Minibinder mutations against a MaoC-like domain-containing protein

The target is a MaoC-like domain-containing protein from Hyphomicrobiales. The site combines helices bearing aromatic and small nonpolar side chains, a loop rich in proline and glycine, and neighboring strands. The binder has 66 residues and three helices.

Target sequence: MLFFEDIEIGEITRLGSHTFTEAEIVAFARAWDPQPFHLDPLAGARTPFGSLVASGWQTVAIAAKLRAQACAHLHETLRREGKKVPRIGPSPGFRNLRWLRPVRAGDTLTFESEVTAKKGSASRPEWGLVFTHETGLDPAGTLVFELTNCIFVERLEA

Starting binder sequence: SEDELVERMLKTIKRMKKETGFEDEEGITLPDATYLRMLIFVLKQDAPDPLTNEDLYRLILGNDDN

Here is the predicted structure of the unmutated complex.
Amino acid sequence: MLFFEDIEIGEITRLGSHTFTEAEIVAFARAWDPQPFHLDPLAGARTPFGSLVASGWQTVAIAAKLRAQACAHLHETLRREGKKVPRIGPSPGFRNLRWLRPVRAGDTLTFESEVTAKKGSASRPEWGLVFTHETGLDPAGTLVFELTNCIFVERLEA
Amino acid sequence: SEDELVERMLKTIKRMKKETGFEDEEGITLPDATYLRMLIFVLKQDAPDPLTNEDLYRLILGNDDN
Repeated sequence: MLFFEDIEIGEITRLGSHTFTEAEIVAFARAWDPQPFHLDPLAGARTPFGSLVASGWQTVAIAAKLRAQACAHLHETLRREGKKVPRIGPSPGFRNLRWLRPVRAGDTLTFESEVTAKKGSASRPEWGLVFTHETGLDPAGTLVFELTNCIFVERLEA
Repeated sequence: SEDELVERMLKTIKRMKKETGFEDEEGITLPDATYLRMLIFVLKQDAPDPLTNEDLYRLILGNDDN
């Protein structure tokens, strides 16, 4: 993220891509979402999914990871250029989470972030709240995953 | 420990939310301990070098100037 004032509504950032391997799907499911169709390809084959599928929460976590890494990379670039780097506050959460399509072993998703709104704070003038529409797309451009995230971002002008 | 890291993260989220007046009335699902542990798990999975608790805190919660 740039400083609050430099962020433009409608700005789209490609966060990166991720391939969901069978091994990582099973490892995540064992820890967090141990349903048979997330653990065992044979069990998955017997469901309407027809295969092993990733937990939807794995997709949420991967999106958050790629977002954090993209932000860290941008900030590293700014530091190398001798530019000021904003403080990024915690995300207070998300809304409108939807899992629109299953994610199968071997699938690759591309993640994007679009700025949809900005809110300044009169009570805390050093912070602004930025809302983003986060998406995961398959190679055909089909929407697989989405949510609205919000992030506190430092302001240049208090 | 990871338990200490997650507890610290949750305290920071609560403090920041209170100080800015951000409320659940905006339809936001708040991060809980399970959500934060899922993020830590995924971040560690691909890391080329071991991530410290301070690295994880910074990646998940942002820059810590406090």

At the start, binder helix 2 lies against target helical residues including F28, W32 and W57. Helix 1 reaches target P90, W127 and F152, while the binder's loops follow the target loop from R87 to R95. All structures and binding effects here are computed and would need to be confirmed by experiment. Each variant is made from, and compared with, the working design, meaning the best design so far.

Variant 1. What does T12F, in binder helix 1, do to predicted binding? Result: Predicted binding is essentially unchanged. Threonine only grazes target P90, whereas phenylalanine rests against it, and binder F22 gains contact with target G120. Aromatic rings often pair well with proline, but the added contact brings no clear benefit here. The starting sequence remains the working design.

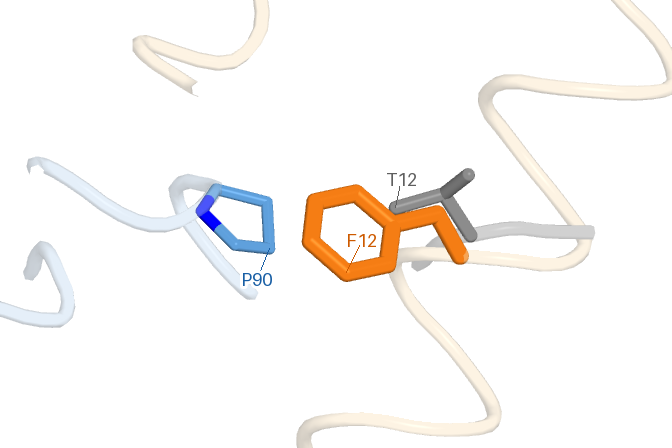
Close-up of T12F beside target P90, with the old side chain in gray, the new one in orange and the target in blue. Only one of the repeated predictions is pictured each time, with dashes for its possible hydrogen bonds; only those that persist from model to model count as bonds in the text.

Variant 2. How does D64A, in the binder's C-terminal tail, fare? Result: The mutation is predicted to strengthen binding. Aspartate has no stable contact with the target. Alanine sits against target W127, and its backbone forms hydrogen bonds with target R87 and the backbone of I88. Binder F22 also meets target G120. A small, uncharged side chain probably lets the tail settle near the tryptophan without the cost of stripping water from a carboxylate. D64A is carried forward.

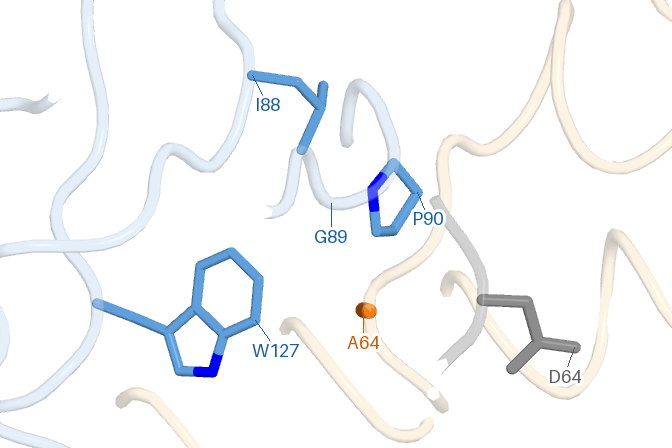
D64A with target I88, G89, P90 and W127, the old binder overlaid on the new pose.

Variant 3. What follows from M16V in helix 1? Result: This variant is predicted to bind worse. Methionine spans target P90, W127 and F152, but the shorter valine misses W127. Binder K17 also leaves target P92, and binder T20 loses its backbone hydrogen bonds to target S121 and S123. Methionine's length and flexibility seem to help seat the helix, and M16 stays.

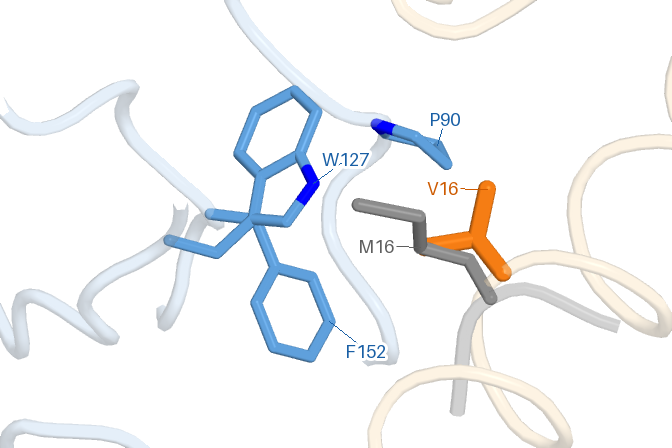
M16V beside target P90, W127 and F152.

Variant 4. What is the effect of P31A, in the loop before helix 2? Result: Predicted binding is reduced. Proline lies against target P92 and G93, which alanine only brushes. Binder I28 loses contact with target R95, as does binder F22 with target G120. The proline ring may supply both a nonpolar surface and a restraint on the loop's shape. P31 is retained.

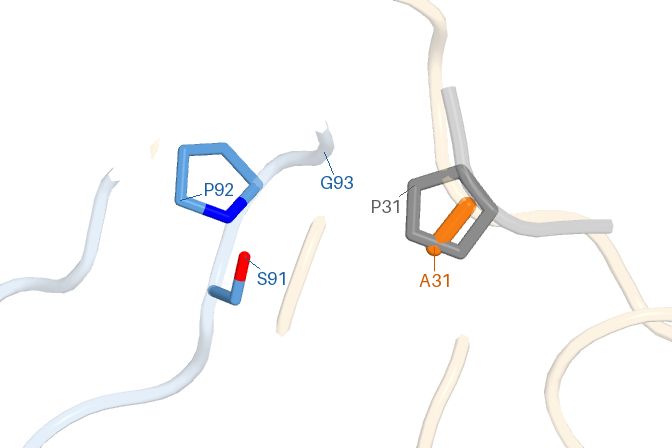
P31A next to target S91, P92 and G93.

Variant 5. What happens when T34V in helix 2 is paired with L61M in helix 3? Result: The pair is predicted to bind about as well as the working design. Valine keeps only a trace of threonine's contact with target W32, while methionine meets target P90 as leucine does. Both mutations may be tolerated, or their effects may cancel. Neither is kept.

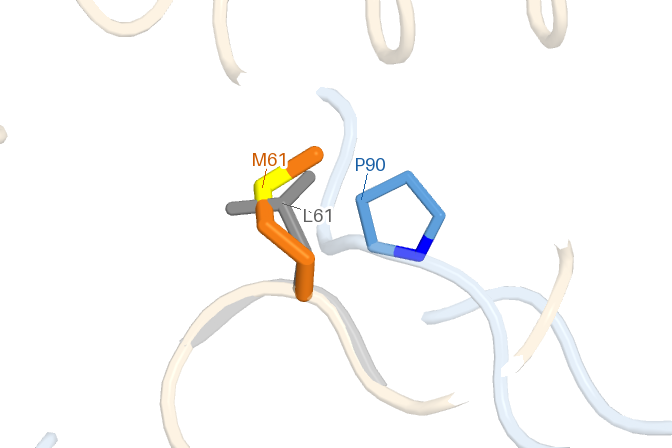
L61M beside target P90.

Variant 6. How do K17W in helix 1 and N63D in the tail fare together? Result: There is little change in predicted binding. Tryptophan keeps lysine's contact with target P92 and adds target L129 and F152, while binder I13 also reaches P92. Aspartate preserves the contact with target R87 and the backbone pairing with I88, but lacks asparagine's additional hydrogen bond to I88. Binder A64 loses its own I88 pairing, and binder F22 leaves target G120. Gains and losses may balance, and the working design stands.

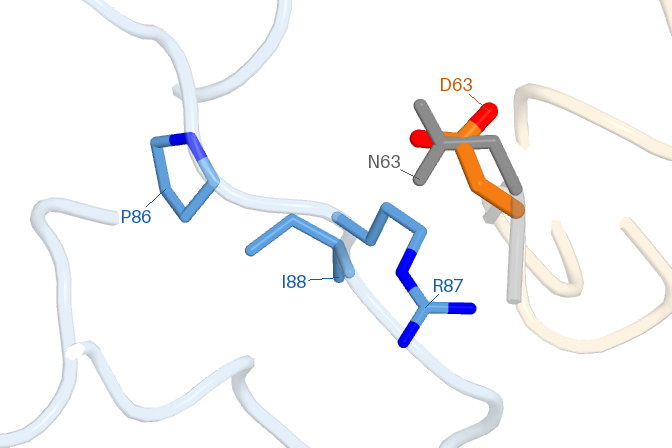
N63D with target P86, R87 and I88.

Variant 7. What does T12F in helix 1 do with D64A present? Result: Predicted binding is again about the same. Phenylalanine turns threonine's marginal contact with target P90 into a fuller one. Since this happens without benefit in both backgrounds, position 12 seems to contribute little. T12 stays.

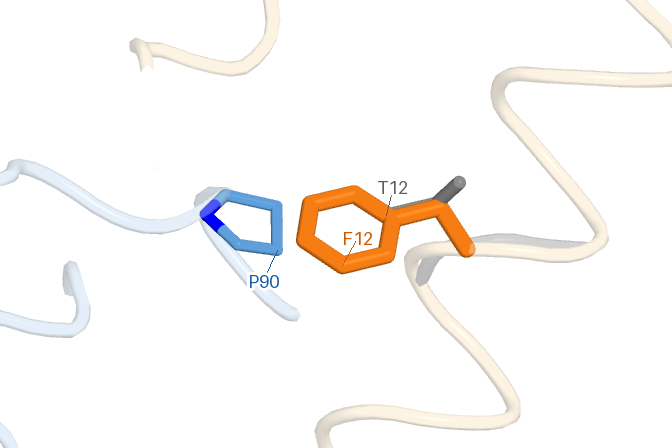
T12F next to target P90.

Variant 8. How does T29I, in the loop before helix 2, compare? Result: The mutation leaves predicted binding essentially unchanged. Both residues lie against target F94 and form a backbone-to-backbone hydrogen bond with it. That bond needs no side-chain hydroxyl, which may explain why either of these beta-branched residues serves. T29 is retained.

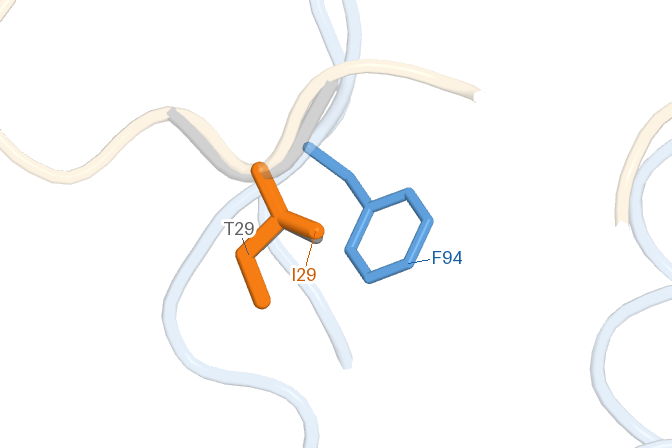
T29I alongside target F94.

Variant 9. What is the effect of R37A in helix 2? Result: It is predicted to weaken binding greatly. Arginine lies against target W32, and its long, positively charged side chain is chemically suited to an aromatic face. The alanine variant cannot be placed reliably on the target, so there are no new contacts to interpret. Loss of the W32 interaction is a plausible but unconfirmed cause. R37 stays.

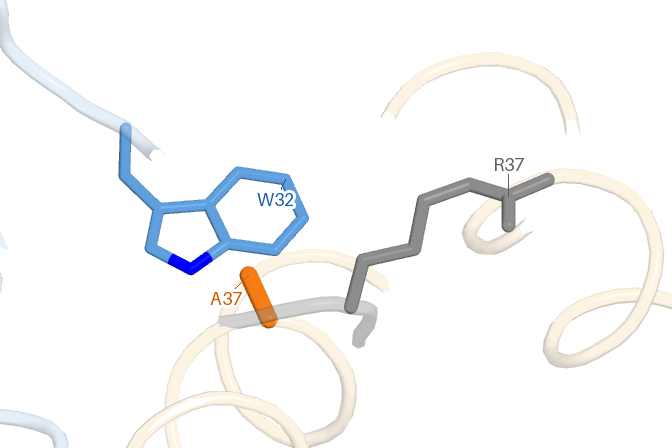
R37A with target W32.

Variant 10. What comes of combining M38F in helix 2 with N63Q in the tail? Result: Predicted binding is sharply reduced. Phenylalanine meets target F28, W32 and W57 as methionine does, but binder T34 loses contact with W32. Glutamine keeps the backbone pairing with target I88 while losing asparagine's other hydrogen bond there and its contact with target R87. Binder A64 also loses its I88 pairing. A rigid ring may crowd the aromatic cluster, or the longer amide may unsettle the tail; the effects cannot be separated. Neither mutation is kept.

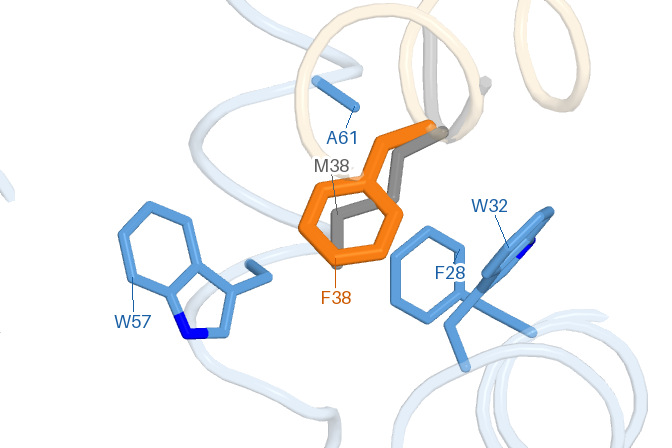
M38F among target F28, W32, W57 and A61.

Variant 11. How does the binder respond to T12I in helix 1 with F22D in the following loop? Result: It is predicted to bind worse. Isoleucine makes fuller contact with target P90, but aspartate holds none of phenylalanine's contacts with target K119, G120, S121, L129 and F152. Binder K17 leaves target P92, and binder T20 loses its hydrogen bond to target S121 and contact with R124. Binder R15 also comes near the like-charged R124. Removing the ring from a partly nonpolar patch is the likelier cause, though F22D is not tested alone. Both mutations are set aside.

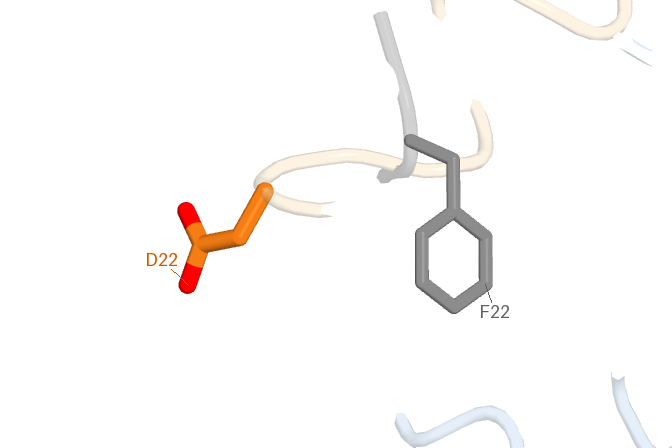
F22D with the old binder overlaid on the new pose and no target residue near enough to draw.

Variant 12. What does L61V in helix 3 do? Result: Predicted binding is improved. Leucine and valine both rest against target P90, so the contacts do not explain the gain. A more compact nonpolar side chain may simply fit better beside this loop. L61V joins D64A in the working design.

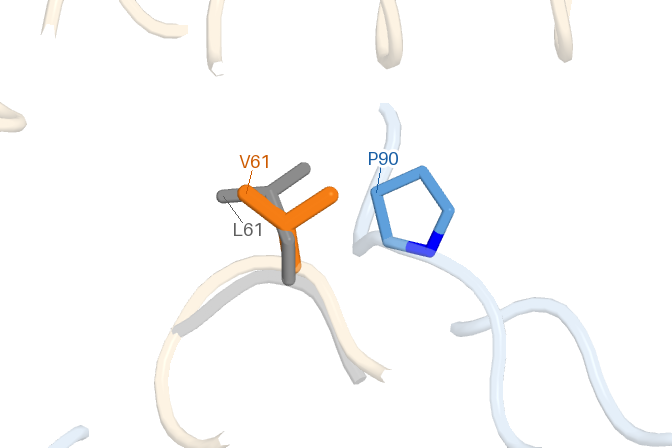
L61V beside target P90.

Variant 13. How does Y35M in helix 2 fare? Result: The variant is predicted to bind about equally well. Tyrosine contacts target V60 and F94, whereas methionine contacts W57 and F94. Binder L39 meanwhile trades target A61 for K65. This hydrophobic patch appears to accept either sizeable side chain. Y35 is retained.

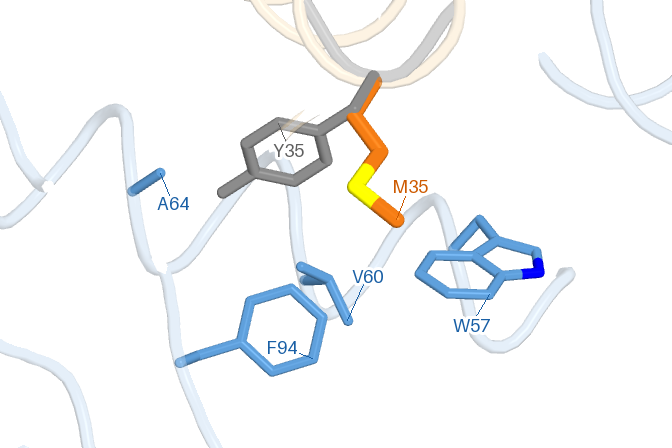
Y35M among target W57, V60, A64 and F94.

Variant 14. What happens with E25I, in the loop after helix 1, plus V61W in helix 3? Result: Together they are predicted to weaken binding substantially. Isoleucine keeps contact with target F131 and adds P92 and L129, but gives up glutamate's salt bridges to target R95 and K119. Tryptophan still meets target P90, yet binder Y35, L39 and N63 lose contact with target V60, A61 and R87, respectively. Lost charge pairing, excess bulk at position 61, or both could be responsible. E25 and V61 stay.

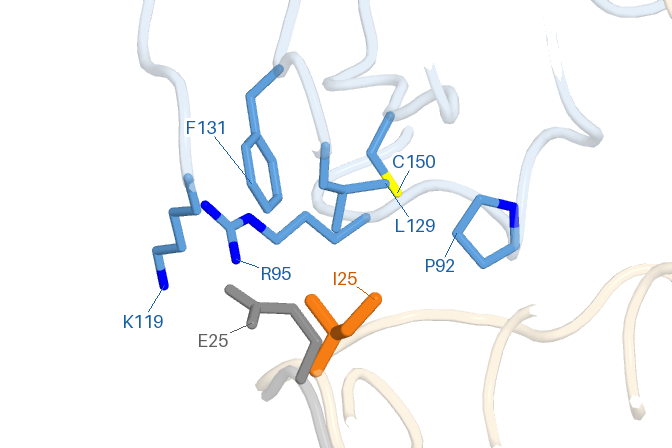
E25I with target P92, R95, K119, L129, F131 and C150.

Variant 15. What is the joint effect of F41K in helix 2 and I60W in helix 3? Result: This variant is predicted to bind far worse. Phenylalanine covers target A27, F28, A31 and W32, while lysine retains only W32. Isoleucine skims target P90, whereas tryptophan lies against target A64. In the binder's tail, N63 loses a hydrogen bond to target I88, and binder A64 leaves target W127. A charge probably suits the nonpolar patch poorly, but the tryptophan may also disturb the tail. Neither mutation is adopted.

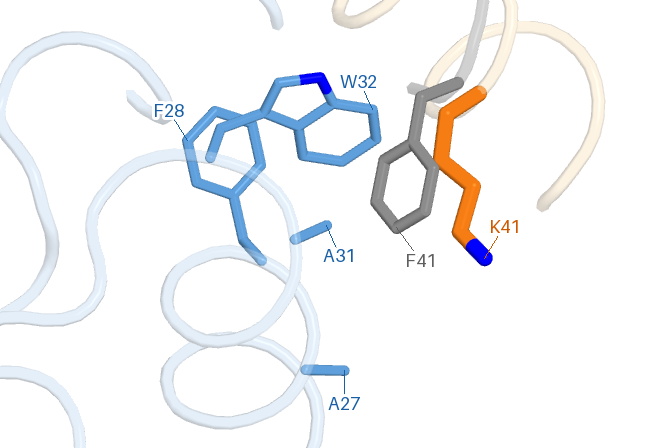
F41K beside target A27, F28, A31 and W32.

Variant 16. What follows from G62P, just after helix 3? Result: Predicted binding is greatly reduced. Proline makes fuller contact with target I88 than glycine does, and binder K17 gains target F152, but binder N63 loses its hydrogen bonds to the I88 backbone. Glycine can adopt backbone angles that proline cannot, and the tail may need them to align with the target loop. G62 stays.

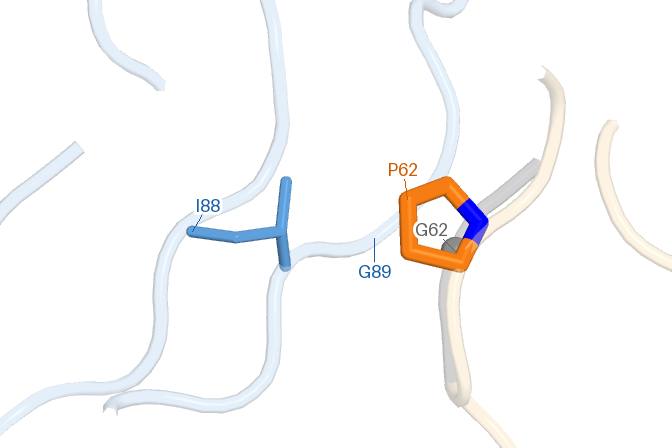
G62P next to target I88 and G89.

Variant 17. How do L30P, in the loop before helix 2, and N66Q, at the C terminus, fare together? Result: The pair is predicted to strengthen binding. Leucine grazes target P92, and proline lightly touches both P92 and G93. Position 66 goes from a faint contact with target R87 to a backbone hydrogen bond with it, while binder Y35 loses target F94. A stiffer loop or a better anchored tail could explain the gain, but neither mutation is tested alone. Both are carried forward.

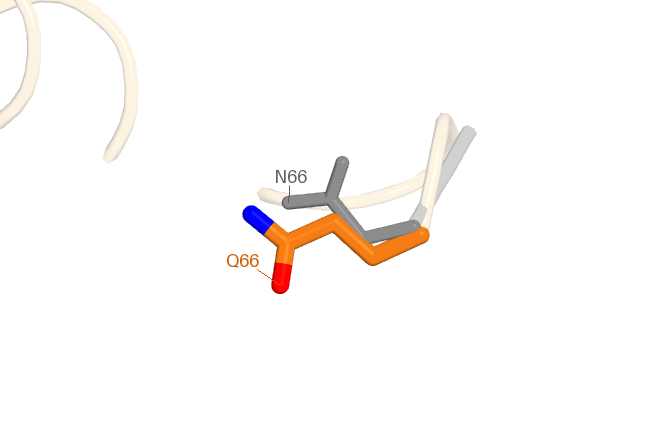
N66Q, with no target residue near enough to draw.

The best design overall carries L30P, L61V, D64A and N66Q, and is predicted to bind far better than the start, with a confidently modelled interface.

Final binder sequence: SEDELVERMLKTIKRMKKETGFEDEEGITPPDATYLRMLIFVLKQDAPDPLTNEDLYRLIVGNADQ

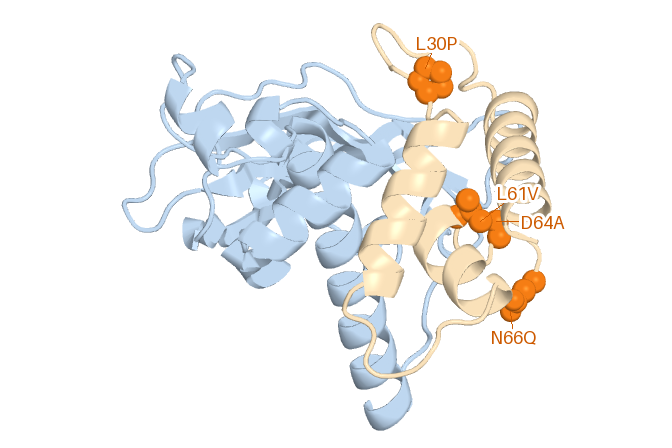
The whole final complex, with the target in pale blue, the binder in pale orange and side chains that differ from the start as orange spheres.

Against this target, the predictions favor broad nonpolar contact with the aromatic patches, combined with backbone hydrogen bonds along the loop. Binder R37, M38 and F41 cover the region around target W32 with a long basic side chain, a flexible hydrophobic one and an aromatic ring. Near target F152, the preference is for a long nonpolar residue at binder position 16 and probably an aromatic one at 22. Binder P31 suits target P92 and G93, and an acid at binder position 25 complements target K119. Along target R87 to P90, the favored binder has a compact valine at 61, glycine at 62, backbone pairing at 63 and a small, uncharged residue at 64. Binder P30 and Q66 are favored as a pair, while positions 12, 29 and 35 show some latitude.

The predictions argue against shortening binder M16 or R37, removing the ring of P31, or placing proline at 62. Less certainly, because the evidence comes from paired mutations, they disfavor charges at 22 and 41, loss of the acid at 25, and larger side chains at 38, 60 and 63 or tryptophan at 61.